Interviewer: A histidine on one of the target's helices lies in the midst of this site, with hydrophobic side chains and glutamates nearby. The target is a bacterial HTH LysR-type domain-containing protein, and the binder is a nanobody, numbered sequentially along its chain.

Target: MEFRQLGYFVAVAEERHFGRAARRLYVTGPSLSQQIQALERDLHVTLFERSPRSVVLTPAGEVLLQHAHVLLARAERARDEVRSVGPL

Starting nanobody: QVQLQESGGGLVQAGGSLRLSCAASGSISSLYFMGWYRQAPGKLRELVAAIFRSGKPIYADSVKGRFTISRDNAKNTVYLQMNSLKAEDTAVYYCNAMNLSGPGVKFYWGQGTQVTVSS

Predicted starting complex, target first:
Amino acid sequence: MEFRQLGYFVAVAEERHFGRAARRLYVTGPSLSQQIQALERDLHVTLFERSPRSVVLTPAGEVLLQHAHVLLARAERARDEVRSVGPL
Amino acid sequence: QVQLQESGGGLVQAGGSLRLSCAASGSISSLYFMGWYRQAPGKLRELVAAIFRSGKPIYADSVKGRFTISRDNAKNTVYLQMNSLKAEDTAVYYCNAMNLSGPGVKFYWGQGTQVTVSS
Repeated sequence: MEFRQLGYFVAVAEERHFGRAARRLYVTGPSLSQQIQALERDLHVTLFERSPRSVVLTPAGEVLLQHAHVLLARAERARDEVRSVGPL
Repeated sequence: QVQLQESGGGLVQAGGSLRLSCAASGSISSLYFMGWYRQAPGKLRELVAAIFRSGKPIYADSVKGRFTISRDNAKNTVYLQMNSLKAEDTAVYYCNAMNLSGPGVKFYWGQGTQVTVSS
């Protein structure tokens, strides 16, 4: 499980549409879908239920969304702390 | 750039209620989440609640049924209604927002507002 995959997961969850999420992330729709499928295989769960008109979170997807939000916030904080040390 | 302005914290007796507000300004069209984290002394910052632009909420298990998050998209403001407050809810509450537009993920944080629940 990679931070990039978590960011992609959050984007799809918010947009409820793979194409719109892909545009916001500057990736192709197929590439985004493949990364979500890779994440689902890694976790051994389905994260989204797709229908012709909707993309919604599964119960596992709801759990991951809470964790993804926290993990991404912590990664950003860590980056900021490292950068505040300065080049010396 | 996004600025977050929190209000509504204070001292309240156990069983009481408070409503927190957070107004967002700046480059807000790119925000996906707004929400609340809290940090008690000696503890890690933890998620309380967050809300999508669509209005879909998520909650930590510890606050389900007692706290309600809502969003006024016209005012770019998120609210946290906190009912049935307990001593363990005492913390600094931070508003946050998340941007996923462009090449990365960026979180924005308010300065925090103290909530103190007395027994």

How do they meet?

Designer: That histidine is the target's H69, and the binder's F33, Y37 and F107 gather around it. Other binder residues reach the target's V10 to E15, its R24, and the helix running from E62 to E76. All the structures and outcomes here are computed from models of the interface, and none is measured.

Interviewer: Give me a call on Y32→F in CDR1: keep, cut, or indifferent?

Designer: Indifferent; predicted binding is flat. The binder's Y32 lies against the target's A11, E14, E15 and R24, hydrogen bonding to E15 and R24. Phenylalanine lacks the hydroxyl and retains only the packing on E14 and R24, so those bonds seem to add little overall. The starting design remains the parent sequence, the one each new mutation is made on until another beats it.

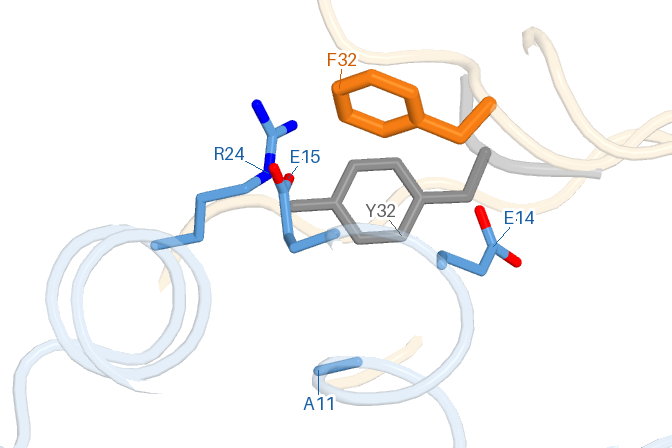
Y32→F beside the target's A11, E14, E15 and R24, with the old side chain gray, the new one orange and target residues blue. Here and below, any dashes link polar atoms that lie close in one sampled model; the text goes by what most predictions agree on, which may be fewer bonds.

Interviewer: If we swap in F33→W next door, does the binder hold onto the target any differently?

Designer: Not really; the predicted hold is much the same. F33 rests on the target's V10, L65 and H69. Tryptophan gives up L65 but hydrogen bonds to H69, and the binder's A50 settles against that histidine too. The trade looks even, and F33 stays.

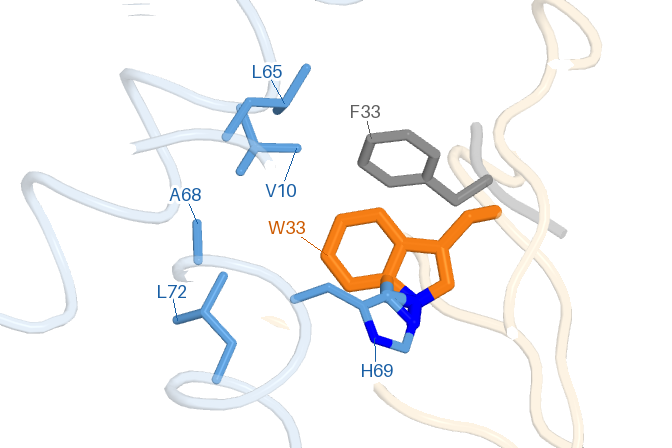
F33→W with the target's V10, L65, A68, H69 and L72.

Interviewer: Would Y32→V be preferred over the parent sequence?

Designer: Yes, it is predicted to bind better, and it becomes the new parent sequence. Valine touches only the target's E14, but the interface shifts around it. The binder's I58 and M98 meet H69 and F107 gains a backbone hydrogen bond to E76, while M98 leaves V10 and R53 loses its backbone bond to E14. Since phenylalanine makes no difference here, I infer that shedding the ring lets the binder sit more comfortably.

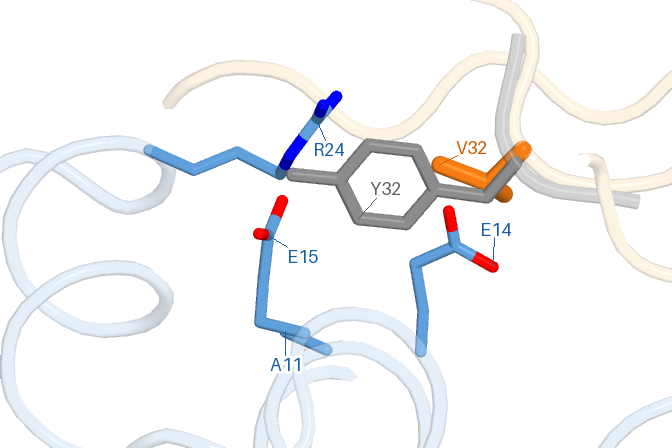
Y32→V with the target's A11, E14, E15 and R24.

Interviewer: Predict the consequence of S54→M in CDR2.

Designer: Probably much weaker engagement, so it is dropped. Serine only grazes the target's R16, and with methionine the model cannot place the binder reliably. A long, nonpolar side chain may fit poorly at this charged edge, but there are no trustworthy contacts to confirm that.

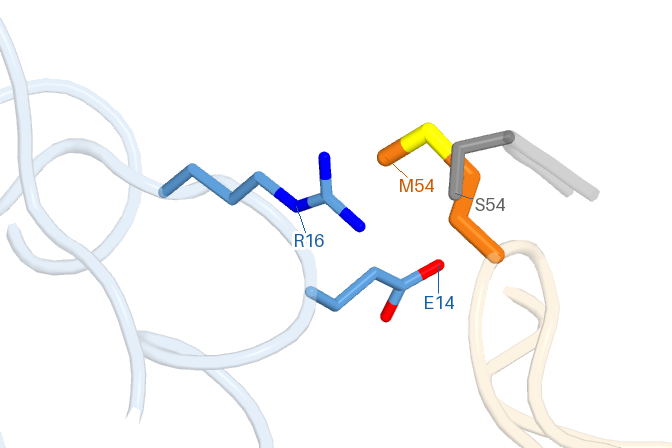
S54→M near the target's E14 and R16.

Interviewer: And your call on S54→N?

Designer: Indifferent; computed binding hardly moves. Asparagine adds a hydrogen bond to the backbone of the target's E14, with no apparent profit. The position seems to tolerate compact polar residues, and serine stays.

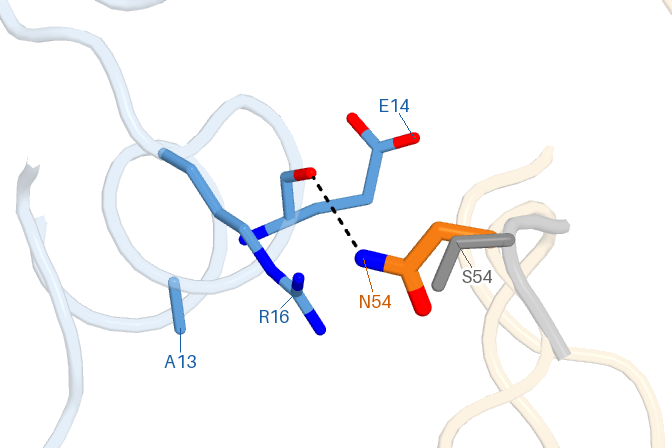
S54→N with the target's A13, E14 and R16.

Interviewer: Does N96→M, at the base of CDR3, change the binder's hold?

Designer: Yes, it is predicted to lose its hold badly, and N96 stays. The asparagine only brushes the target's H69, yet the methionine variant has no dependable docked arrangement. Crowding near the histidine or a disturbed CDR3 is possible, though so slight a contact doesn't explain the loss.

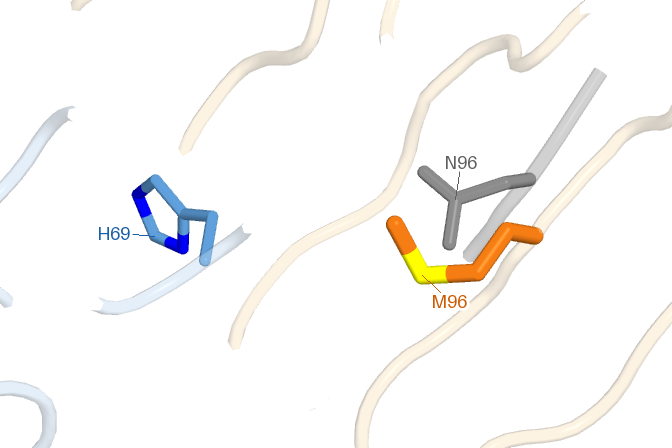
N96→M near the target's H69.

Interviewer: Would K106→R, also in CDR3, be preferred?

Designer: No; neither is expected to bind better. Lysine forms a salt bridge with the target's E76, whereas arginine keeps the charge but scarcely reaches it. That particular bridge appears dispensable, and the parent sequence stands.

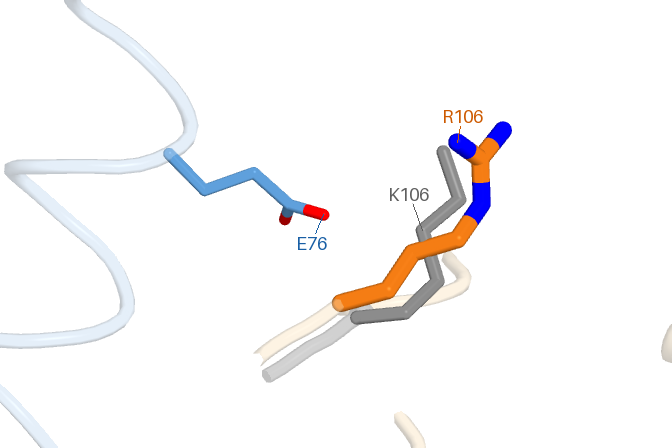
K106→R beside the target's E76.

Interviewer: What do you predict for F33→N?

Designer: Probably no change in engagement. Asparagine replaces the ring's packing on the target's V10, L65 and H69 with a hydrogen bond to H69. Elsewhere, the binder's R53 recovers its backbone bond to E14 and F52 slips off A13. As with tryptophan, bonding to the histidine may make up for lost packing. We stay with F33.

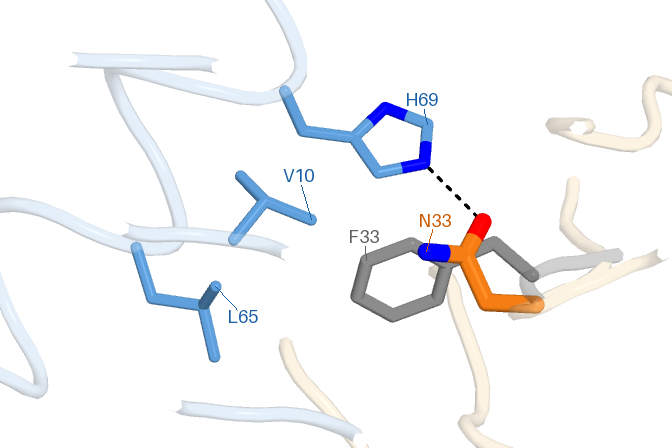
F33→N with the target's V10, L65 and H69.

Interviewer: Keep, cut, or indifferent on L100→T in CDR3?

Designer: Cut; predicted binding worsens. Leucine nestles against the target's V10, A11 and L25, and its backbone hydrogen bonds to R24. Threonine only skims that patch, and the binder's I58 also loses touch with H69. A shorter, more polar side chain probably covers this hydrophobic surface too poorly.

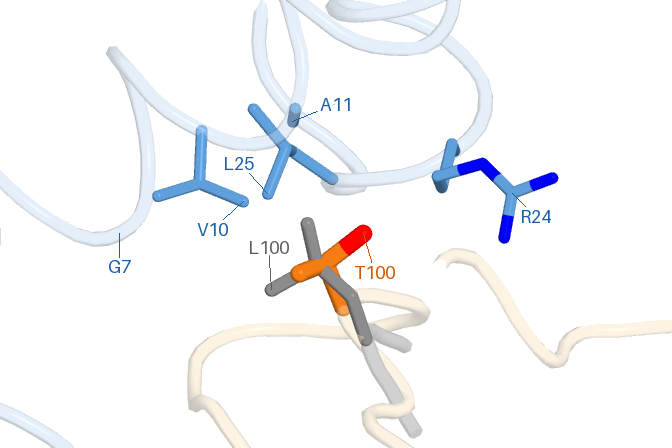
L100→T among the target's G7, V10, A11, R24 and L25.

Interviewer: With Y59→F in CDR2, does the binder hold on any differently?

Designer: Not really; the modelled hold is unchanged, and Y59 stays. Its hydrogen bond to the target's Q66 comes from the backbone, and with phenylalanine that fades to a glancing contact. Neither that bond nor the hydroxyl seems to matter much.

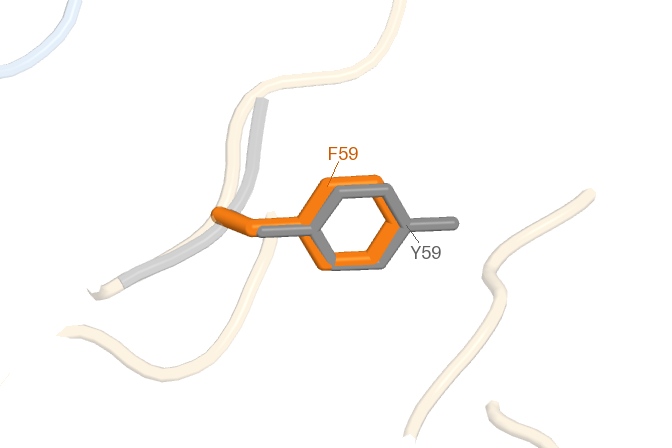
Y59→F, with no target residue near enough to be drawn.

Interviewer: Would F107→L in CDR3 be preferred over the parent sequence?

Designer: No, the parent sequence is predicted to bind better. F107 spreads across the target's L72, A73 and E76, with a backbone hydrogen bond to E76. Leucine loses L72 and that bond. The binder's W109 picks up A73, but I58 comes off H69 and L100 off L25. The broad ring probably spans this helix face in a way leucine cannot.

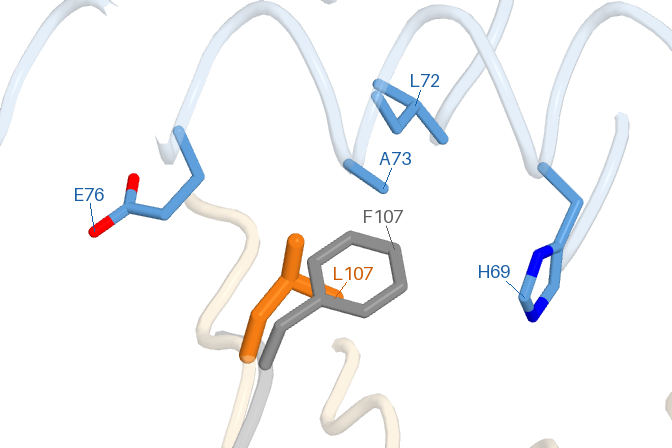
F107→L with the target's H69, L72, A73 and E76.

Interviewer: Predict the consequence of F52→Y in CDR2.

Designer: Probably weaker engagement, so it is set aside. F52 lies against the target's A13, E14 and L65. Tyrosine loses A13, and the binder's F33 loses L65, although R53 regains its backbone bond to E14. The added hydroxyl may be too bulky or too polar for this spot.

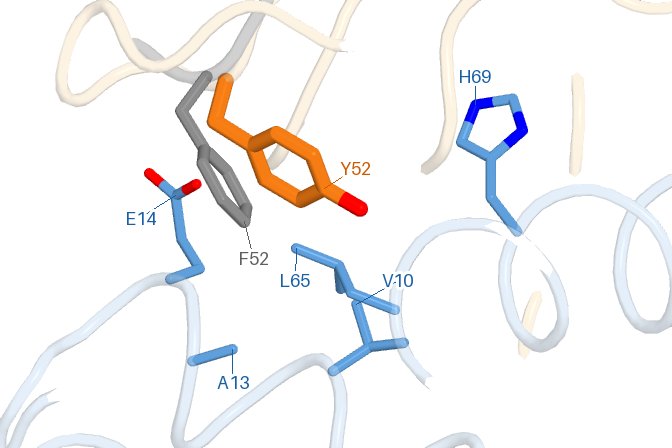
F52→Y with the target's V10, A13, E14, L65 and H69.

Interviewer: Give me a call on A50→D, also in CDR2.

Designer: Cut; predicted binding worsens sharply. Alanine sits directly against the target's H69, and aspartate leaves the model without a credible bound pose. An acid can pair with histidine, but here it would probably bury a charge in a space suited to a methyl group.

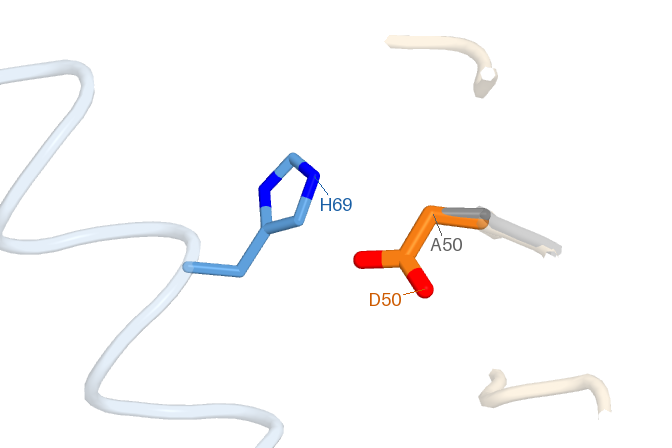
A50→D beside the target's H69, with the variant laid onto the earlier design's pose.

Interviewer: If we swap in L100→I, is the hold any different?

Designer: Yes, it is predicted to hold on better, and I100 joins V32 in the parent sequence. Isoleucine keeps the target's V10 and A11 and the backbone bond to R24, while packing against R24 in place of L25. Threonine branches at the same carbon, so branching alone is unlikely to be the reason. I infer that the patch favors this shape together with full hydrophobic bulk.

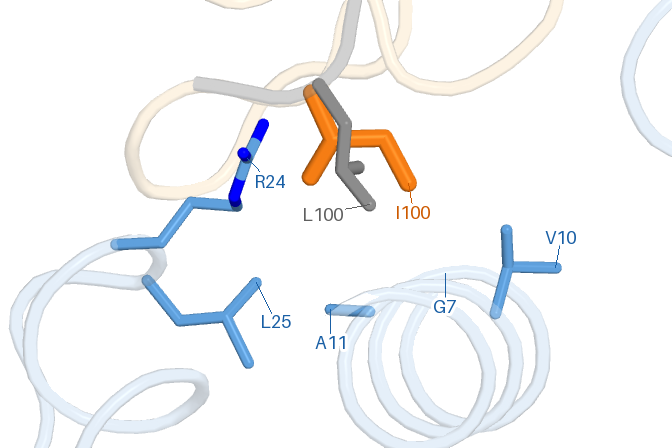
L100→I among the target's G7, V10, A11, R24 and L25.

Interviewer: Would F52→L be preferred?

Designer: Yes, it is predicted to bind far better, and it is carried forward. Leucine keeps the target's A13 and E14 and lets go of L65. The backbones of the binder's R53 and S54 now hydrogen bond to E14, and I58 packs against Q66. Tyrosine also restores the R53 bond, so that alone can't account for the gain. More likely, a smaller nonpolar side chain lets the whole CDR2 loop settle against the target.

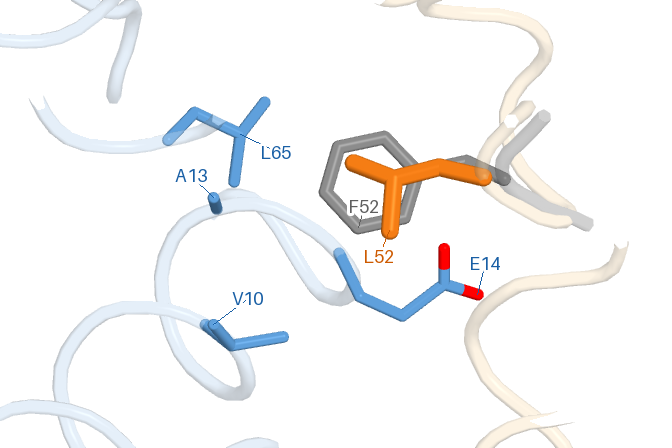
F52→L with the target's V10, A13, E14 and L65.

Interviewer: What do you expect from Y59→I?

Designer: Probably no change in engagement. As with phenylalanine, the backbone bond to the target's Q66 gives way to a faint touch. Even the ring seems optional here, though the parent sequence keeps Y59.

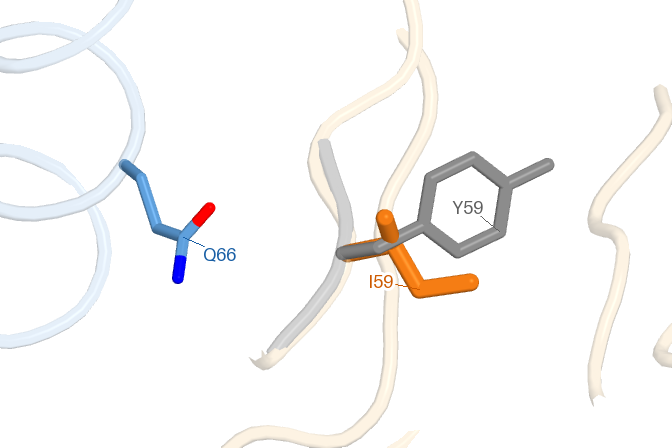
Y59→I near the target's Q66.

Interviewer: Your call on R53→K in CDR2?

Designer: Indifferent; predicted binding is level, and R53 stays. Arginine packs against the target's E14 and forms a salt bridge with it, but also sits near the like-charged R24. Lysine keeps only the backbone bond to E14, while the binder's S54 adds a hydrogen bond to that glutamate. Losing the attraction may be offset by that bond and by less repulsion.

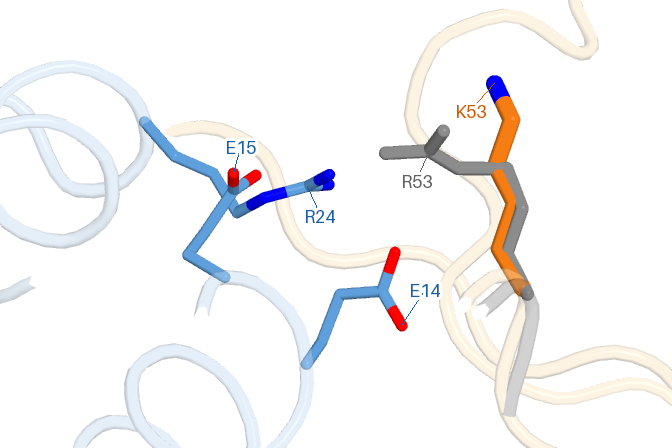
R53→K with the target's E14, E15 and R24.

Interviewer: Which design comes out best across all these steps?

Designer: The one carrying Y32→V/F52→L/L100→I. It is predicted to bind far better than the starting nanobody, with a confidently modelled interface.

Final nanobody: QVQLQESGGGLVQAGGSLRLSCAASGSISSLVFMGWYRQAPGKLRELVAAILRSGKPIYADSVKGRFTISRDNAKNTVYLQMNSLKAEDTAVYYCNAMNISGPGVKFYWGQGTQVTVSS

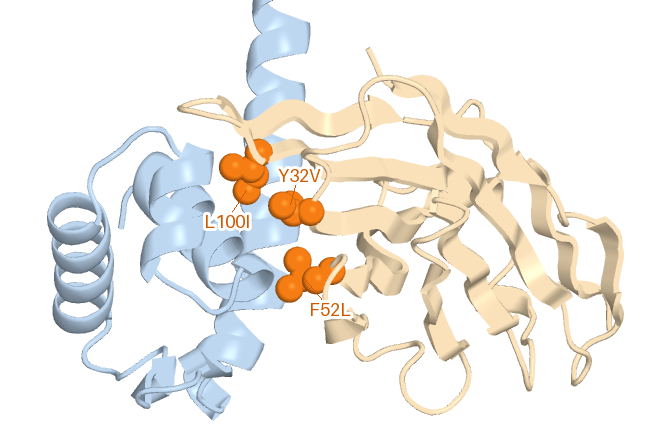
The whole final complex, with the target pale blue, the binder pale orange and the side chains that differ from the start as orange spheres.

Interviewer: So what does this target want from a binder?

Designer: The predictions favor well-fitted nonpolar side chains over added bulk. On the binder, that means a small valine at 32 and a leucine at 52 against the target's E14, isoleucine at 100 over V10 and R24, and phenylalanine at 107 across L72, A73 and E76. The target's H69 is enclosed by the binder's F33, Y37, A50, I58 and M98, while backbone hydrogen bonds tie CDR2 to E14 and CDR3 to R24 and E76.

Binder positions 33 and 59 tolerate varied side chains, and 53 and 106 accept either lysine or arginine. The predictions argue against aspartate at 50, methionine at 54 or 96, tyrosine at 52, threonine at 100 and leucine at 107. They also suggest that an extra hydrogen bond or salt bridge is worth less here than the way the loops sit against the target.